A minibinder against a Bacillaceae PH domain-containing protein

The starting design is a three-helix minibinder of 63 residues that rests against a PH domain-containing protein from Bacillaceae, mainly by way of its third helix.

Target sequence: MINTIEETIKLAGWGRRKAMRKQIELFEKDLLDDEKLLGVATSKPNPIEQLYITNKRIIAHKIEGVFQNNKVEIPLPSISSVNTNVKGLSVEIVIVTSNNTASVEKIPLHVAQEIKKLLDSLILKNQAN

Starting binder sequence: SDDDYITEEEADRLIEIMENNADYKAFNKVMKKVAKRGKKKGKSDEDIEDLALAFKSIAYPAQ

The two are predicted to dock like this:
Amino acid sequence: MINTIEETIKLAGWGRRKAMRKQIELFEKDLLDDEKLLGVATSKPNPIEQLYITNKRIIAHKIEGVFQNNKVEIPLPSISSVNTNVKGLSVEIVIVTSNNTASVEKIPLHVAQEIKKLLDSLILKNQAN
Amino acid sequence: SDDDYITEEEADRLIEIMENNADYKAFNKVMKKVAKRGKKKGKSDEDIEDLALAFKSIAYPAQ
């Protein structure tokens, strides 16, 4: 399984890469003591739609303005399915629960494929316990 | 090319501004130069605004 955190960063242009690294750093500082960041996907070209995956939850974050953003947090046990909608090399990832959905758009295809593999693995591991 | 229209120095400056005091006057001064370069490379106003939002979000992290 590739490191989607580093792959997502590599896909950004040099200037945007720095903003993305800082955003990820700030997210990691607020994780729980036993929580680890396992995967990241962001939209291209601008990383304003973000998916963070930990061993406990996913967070979908859409930046809409300075004081306006949309954040959806879904614990891993609550996930019913993970779907991808492919349009060429751009993918929408849709995470479904019994009550709602979370989505991020414009994710590069190879990152989206690895995110799908990661989430499927985490969902299966969670069911085995 | 696929090069970004923001330089490494400009990105570092925007991060510093947003981490410290979110001085939007200073931020907008740097972004004015970045936006002019982006327009020359054919970037839409929406793309340039979204780039600015990516840096502004540093003051308001995903938590």
């Amino acid at each position: 399984m590739i490191n989607t955190i580093e792959e997502t960063i590599k896909l950004a242009g040099w200037g945007r890469r720095k903003a993305m690294r800082k955003q990820i750093e700030l997210f990691e500082k607020d994780l729980l003591d036993d929580e680890k960041l396992l995967g990241v996907a962001t939209s291209k070209p601008n990383p304003i739609e973000q998916l963070y995956i930990t061993n406990k939850r996913i967070i979908a974050h859409k930046i809409e303005g300075v004081f306006q953003n949309n954040k959806v947090e879904i614990p891993l046990p609550s996930i019913s399915s993970v779907n991808t909608n492919v349009k060429g090399l751009s993918v929408e990832i849709v995470i479904v629960t019994s009550n709602n959905t979370a989505s991020v758009e414009k994710i590069p295809l190879h990152v989206a494929q690895e995110i799908k593999k990661l989430l499927d693995s985490l969902i299966l591991k969670n069911q085995a316990n | 090319s696929d090069d970004d229209y923001i330089t490494e120095e400009e990105a570092d400056r925007l991060i510093e501004i947003m981490e410290n005091n979110a001085d939007y006057k200073a931020f907008n001064k740097v972004m004015k130069k970045v936006a002019k370069r982006g327009k020359k490379k054919g970037k839409s106003d929406e793309d340039i605004e979204d780039l600015a939002l990516a840096f502004k979000s540093i003051a308001y992290p995903a938590q």

Along helix 3, binder L51, F55, I58 and P61 follow a helical stretch of the target, meeting R16, A19, K22 and L26, while binder L53, S57 and Y60 face the target segment from I63 to F67. Helix 1 adds salt bridges from binder E8 and D12 to target K18, and from binder E19 to target K22. All structures and binding effects described here are computed estimates that experiments would have to confirm.

Round 1 makes the binder substitution F55->Y in helix 3, where the phenylalanine rests against target A19. The change is predicted to be strongly beneficial. Tyrosine keeps that contact and adds a hydrogen bond to the backbone of target G15, which binder L51 now also touches. The hydroxyl probably anchors a ring that already fits well. This variant becomes the working design, the basis and comparison for each round until a better one replaces it.

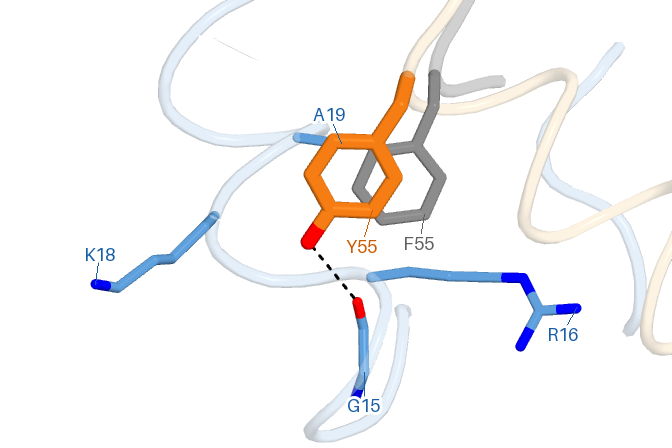
F55->Y, with the old side chain gray, the new one orange, and target G15, R16, K18 and A19 blue. The close-ups each come from a single predicted structure, whose polar contacts are dashed; the text counts only contacts that most of the models share.

Round 2 tries A62->Y in the binder's C-terminal tail. In the working design, the alanine lies against target F27, Y52 and H61, and its backbone hydrogen-bonds to target K71. The substitution is predicted to be deleterious. Tyrosine reaches target L26 and D30 but leaves Y52 and H61, and neighboring binder Q63 loses contacts. The large ring seems not to fit where the methyl group does.

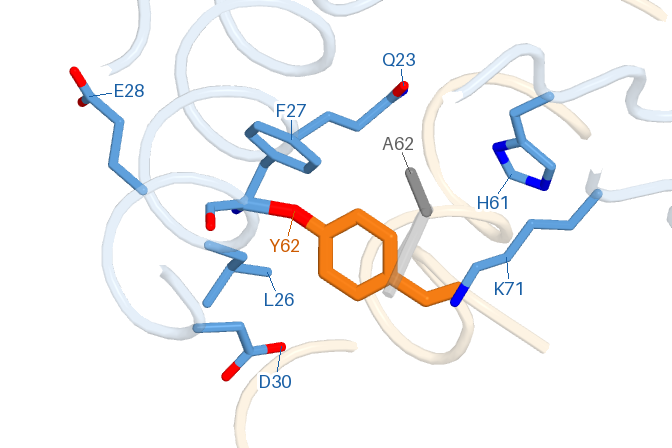
A62->Y near target L26, F27, D30, H61 and K71.

Round 3 combines Y24->F in helix 2 with Y55->R. Binder Y24 only grazes target V66, whereas Y55 engages target G15 and A19. The pair is predicted to be strongly deleterious, and the binder can no longer be placed reliably. Exchanging the anchoring ring for a positive charge near target R16 and K18 is a plausible cause, although the two substitutions are not tested separately.

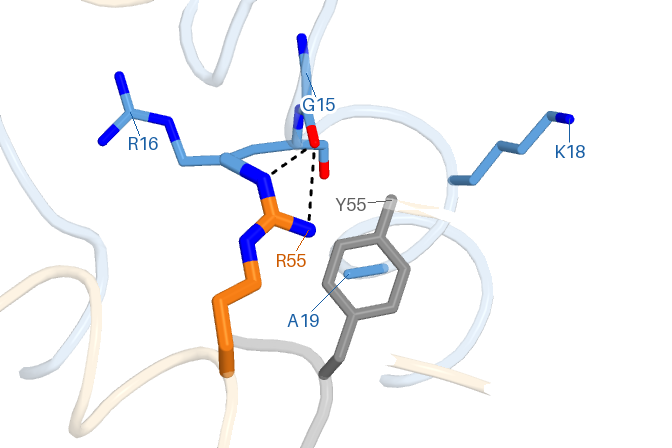
Y55->R with target G15, R16, K18 and A19.

In round 4, S1->Y replaces the binder's first residue, which brushes target W14. The predicted effect is deleterious. The tyrosine finds no lasting partner on the target, and the contacts leave the penalty unexplained.

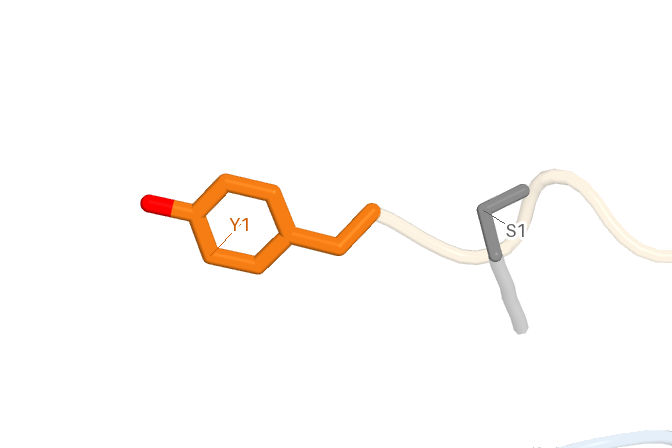
S1->Y, with the old binder laid onto the new pose and no target residue near enough to draw.

Round 5 alters adjacent helix 3 positions with L53->G and A54->D. The leucine lies against target I63 and G65, and the alanine's backbone hydrogen-bonds to target Q23. Together they are predicted to be deleterious. The binder shifts, its D54 and D50 forming salt bridges with target R16, while the glycine merely skims target P47 and helix 1 loses packing against target K18 and K22. The new charge pairs apparently cannot repay the lost packing, and glycine may also weaken the helix.

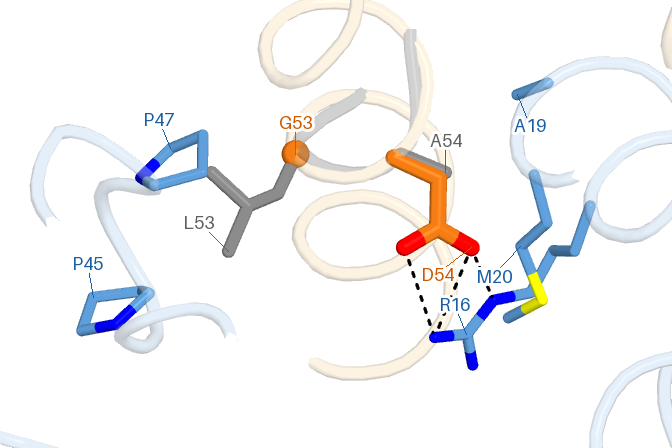
L53->G and A54->D near target R16, A19 and P47, with the old binder laid onto the new pose.

Round 6 pairs Y24->M, at the light contact with target V66, with L51->E, where the leucine covers target G15 and R16. This combination is predicted to be strongly deleterious, leaving no dependable model of the complex. Although glutamate could in principle pair with the arginine, a charge pressed against the target backbone may cost more in lost hydration than it returns. The helix 2 substitution could also contribute.

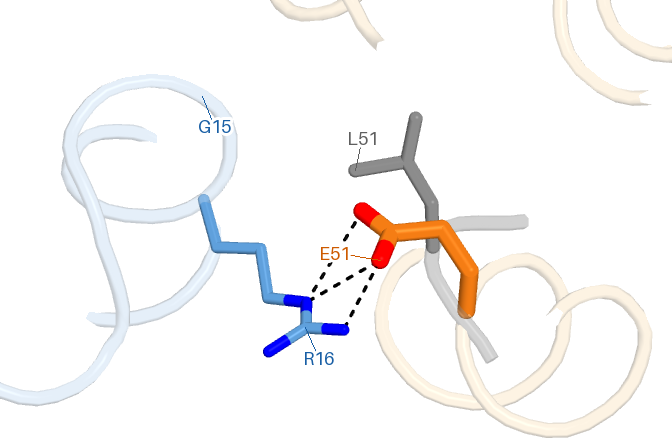
L51->E beside target G15 and R16.

Round 7 introduces D47->E and A62->P. The aspartate, in helix 3, holds target R16 by a salt bridge and a backbone hydrogen bond; the alanine touches target F27, Y52 and H61. The result is predicted to be deleterious. Glutamate scarcely reaches the arginine, and proline keeps the aromatic contacts but loses the backbone hydrogen bond to target K71. Either loss could be responsible, as could the reduced packing of binder Q63.

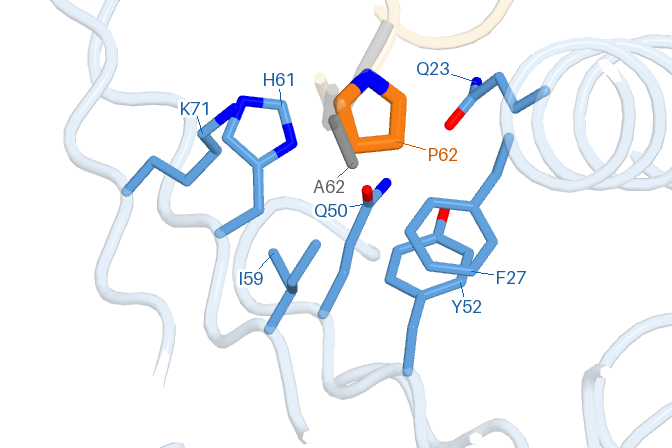
A62->P among target F27, Y52, H61 and K71.

Round 8 makes S57->A and P61->F toward the end of helix 3. The serine hydrogen-bonds to target Q23 and touches target I63, while the proline's backbone bonds to target K71. The pair is predicted to be beneficial. Alanine retains the isoleucine contact, and phenylalanine settles among target Q23, L26, F27, Y52 and H61. Filling this largely aromatic pocket probably outweighs the lost polar contacts, including those between binder D47 and target R16, though this round cannot divide the credit. Both substitutions join Y55 in the working design.

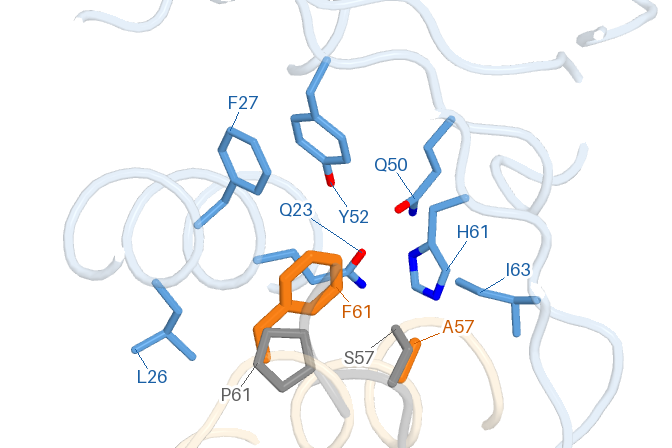
S57->A and P61->F with target Q23, L26, F27, Y52, H61 and I63.

Round 9 removes two negative charges through D4->L and D50->Q. Binder D4, in the N-terminal loop, touches target W14, and binder D50, in helix 3, hydrogen-bonds to target N46. The prediction is deleterious. Both new residues keep their partners, but the hydrogen bond disappears, as does one from binder Y60 to the backbone of target F67. Leucine beside the tryptophan seems to offer too little in exchange.

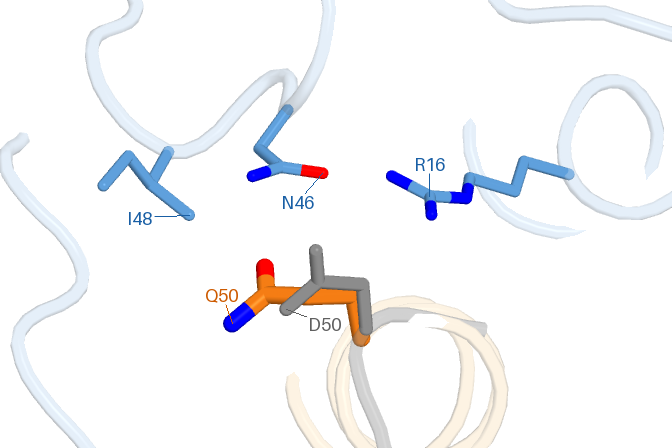
D50->Q near target R16, N46 and I48.

Round 10 tests F61->M alone, replacing the ring that sits among target Q23, L26, F27, Y52 and H61. It is predicted to be deleterious. Methionine reaches all of these except Y52, and binder D47 regains its salt bridge to target R16. A flexible chain probably fills the pocket less completely than a flat ring, which supports a role for the phenylalanine itself in round 8.

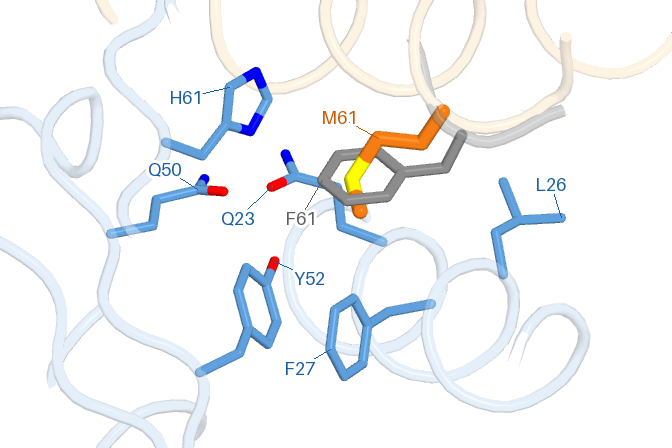
F61->M among target Q23, L26, F27, Y52 and H61.

Round 11 combines E8->M with the reversion Y55->F. The glutamate forms a salt bridge with target K18, and the tyrosine bonds to the backbone of target G15. This pair is predicted to be strongly deleterious. Methionine lies against target W14 and phenylalanine against target G15 and A19, but both polar links are gone. Round 1 suggests that the missing hydroxyl matters; the share due to the salt bridge is unknown.

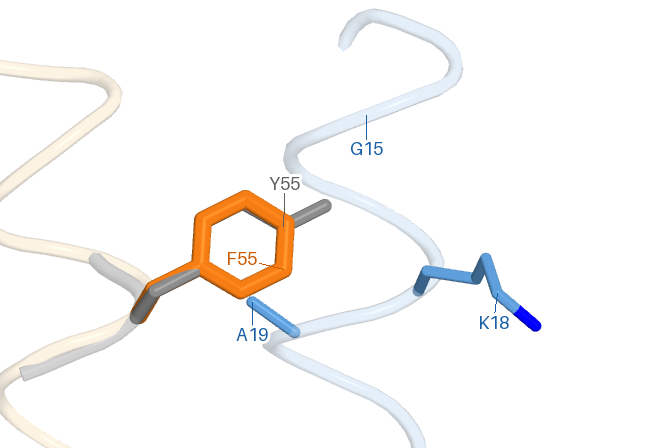
Y55->F beside target G15, K18 and A19.

In round 12, I58->L replaces a helix 3 residue lying on target A19 and K22, and F61->Y alters the ring in the aromatic pocket. The variant is predicted to be deleterious. Leucine trades target A19 for Q23, while tyrosine hydrogen-bonds to target Q50, Y52 and H61. Those bonds may not cover the cost of burying a hydroxyl, or leucine may fit less well than isoleucine.

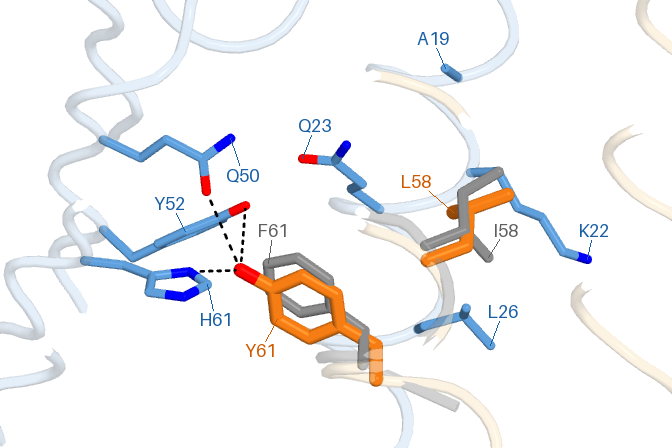
I58->L and F61->Y with target A19, K22, Q23, Q50, Y52 and H61.

Round 13 brings together E49->L, at a helix 3 position with no regular target partner, and F61->L in the pocket. A strongly deleterious effect is predicted. Binder L49 stays out of contact, and L61 touches target Q23 and L26 without reaching F27, Y52 or H61. Leaving that aromatic wall uncovered is the likelier cause, although the change at position 49 could affect the binder itself.

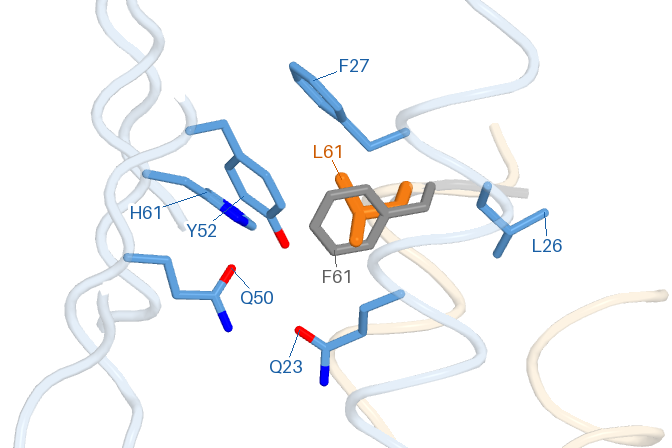
F61->L with target Q23, L26, F27, Y52 and H61.

Round 14 places D2->P in the N-terminal loop, where the aspartate has no persistent contact with the target. The substitution is predicted to be neutral. Proline only brushes target W14, consistent with a position that contributes little, and the working design keeps D2.

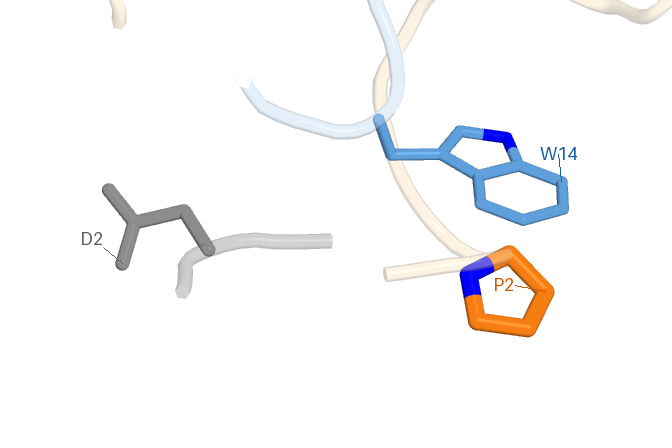
D2->P near target W14, with the old binder laid onto the new pose.

Round 15 couples D4->P, at the contact with target W14, to F61->V in the aromatic pocket. The pair is predicted to be strongly deleterious. Proline keeps the tryptophan contact and adds target G15, but valine reaches only target Q23 and L26. An underfilled pocket is again a likely reason, perhaps compounded by valine's modest helix propensity, though a cost from proline cannot be excluded.

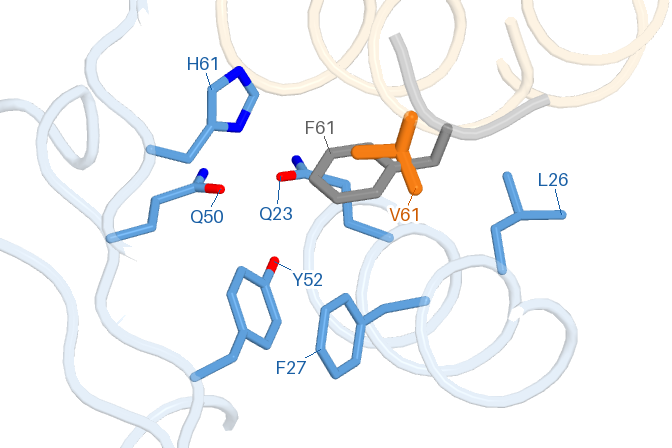
F61->V with target Q23, L26, F27, Y52 and H61.

Round 16 makes I58->Y, where isoleucine meets target A19 and K22, and F61->T, where phenylalanine occupies the pocket. The outcome is predicted to be strongly deleterious. Tyrosine spreads across target K22, Q23 and L26, while threonine touches target Q23 and makes a backbone hydrogen bond to target K71. A ring one helical turn earlier apparently cannot stand in for the one that reaches the target's aromatic residues.

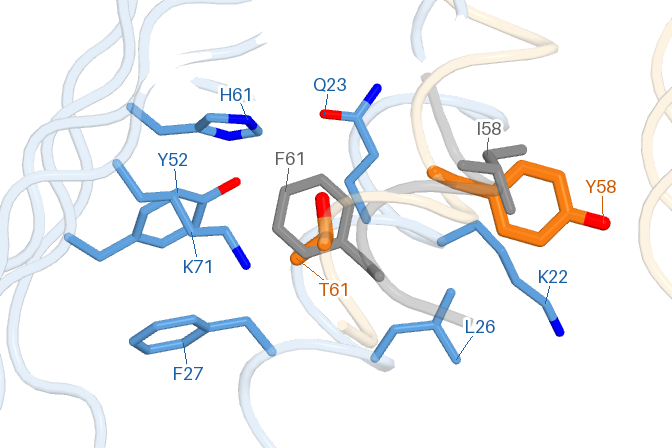
I58->Y and F61->T near target K22, Q23, L26, F27 and K71.

Round 17 tests Y60->V in helix 3. This tyrosine lies against target H61, I63 and N69 and hydrogen-bonds to the target backbone from G65 through Q68. The change is predicted to be neutral. Valine gives up those bonds and touches target V66 and N69, while binder F61 gains contact with target I63. The new packing may compensate, or the bonds may be worth little more than bonds to water. The working design retains Y60.

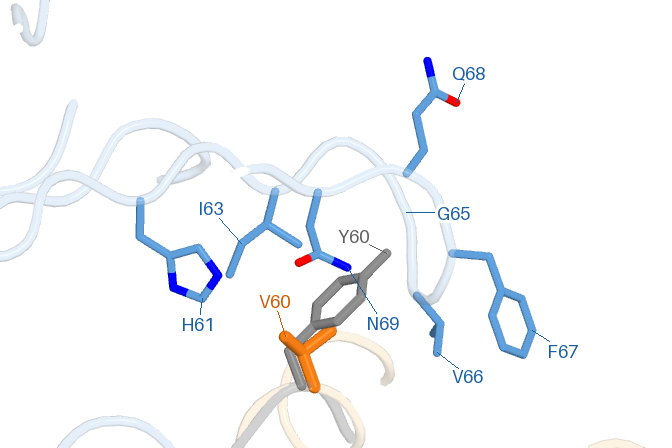
Y60->V beside target H61, I63 and G65 through N69.

In round 18, A54->M lengthens a residue that touches target R16 and bonds through its backbone to target Q23. The predicted effect is neutral. Methionine preserves both interactions and extends to target P47, suggesting that there is room here but little reward for filling it. Alanine stays in the working design.

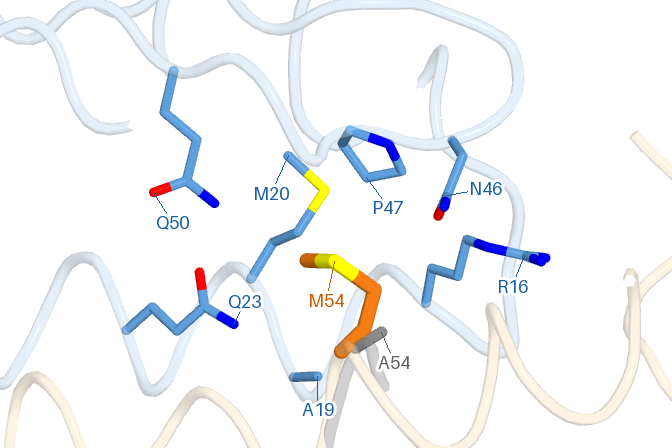
A54->M near target R16, M20, Q23 and P47.

Round 19 changes helix 1 with E8->K and E19->I, at glutamates that pair with target K18 and K22 respectively. The combination is predicted to be strongly deleterious. Both salt bridges vanish, leaving the new lysine just grazing target W14 and the isoleucine hardly meeting target K22. Lost charge complementarity is the probable cause, possibly worsened by repulsion between lysines, but the individual effects are not separated.

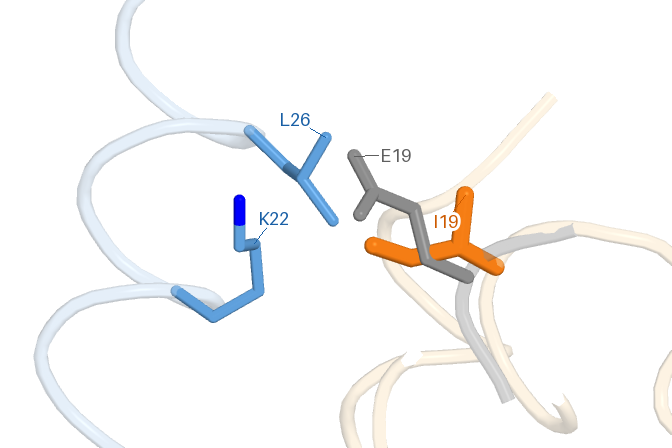
E19->I beside target K22 and L26.

The best design overall is the working design from round 8, carrying F55->Y, S57->A and P61->F. Relative to the start, these substitutions together are predicted to be strongly beneficial, and the interface is modelled with confidence.

Final binder sequence: SDDDYITEEEADRLIEIMENNADYKAFNKVMKKVAKRGKKKGKSDEDIEDLALAYKAIAYFAQ

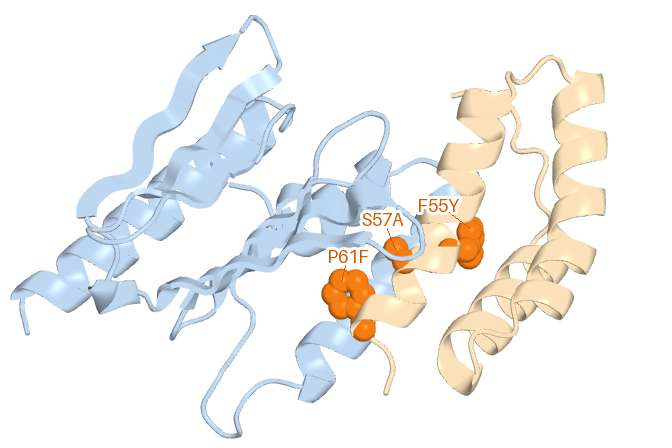
The final complex, with the target pale blue, the binder pale orange and the side chains that differ from the start as orange spheres.

The predictions favor a binder that presents two aromatic anchors from helix 3. Position 55 calls for tyrosine, with its ring on target A19 and its hydroxyl at the backbone of target G15. Position 61 calls for phenylalanine, which spans the pocket from target Q23 and L26 to F27, Y52 and H61. Methionine serves less well there, and variants carrying tyrosine, leucine, valine or threonine all fall behind, though each includes a second substitution.

Around these anchors, on the less direct evidence of paired substitutions, the predictions favor nonpolar side chains at binder L51, L53 and I58, accept alanine at 57, and favor keeping binder D50 by target N46 and binder E8 and E19 opposite target K18 and K22. Alanine is preferred to tyrosine at binder position 62, while positions 2, 54 and 60 tolerate the replacements tried. The changes to avoid are those that put charge at 51 or 55, shrink the side chain at 61, or strip helix 1 of the acidic residues facing the target's lysines.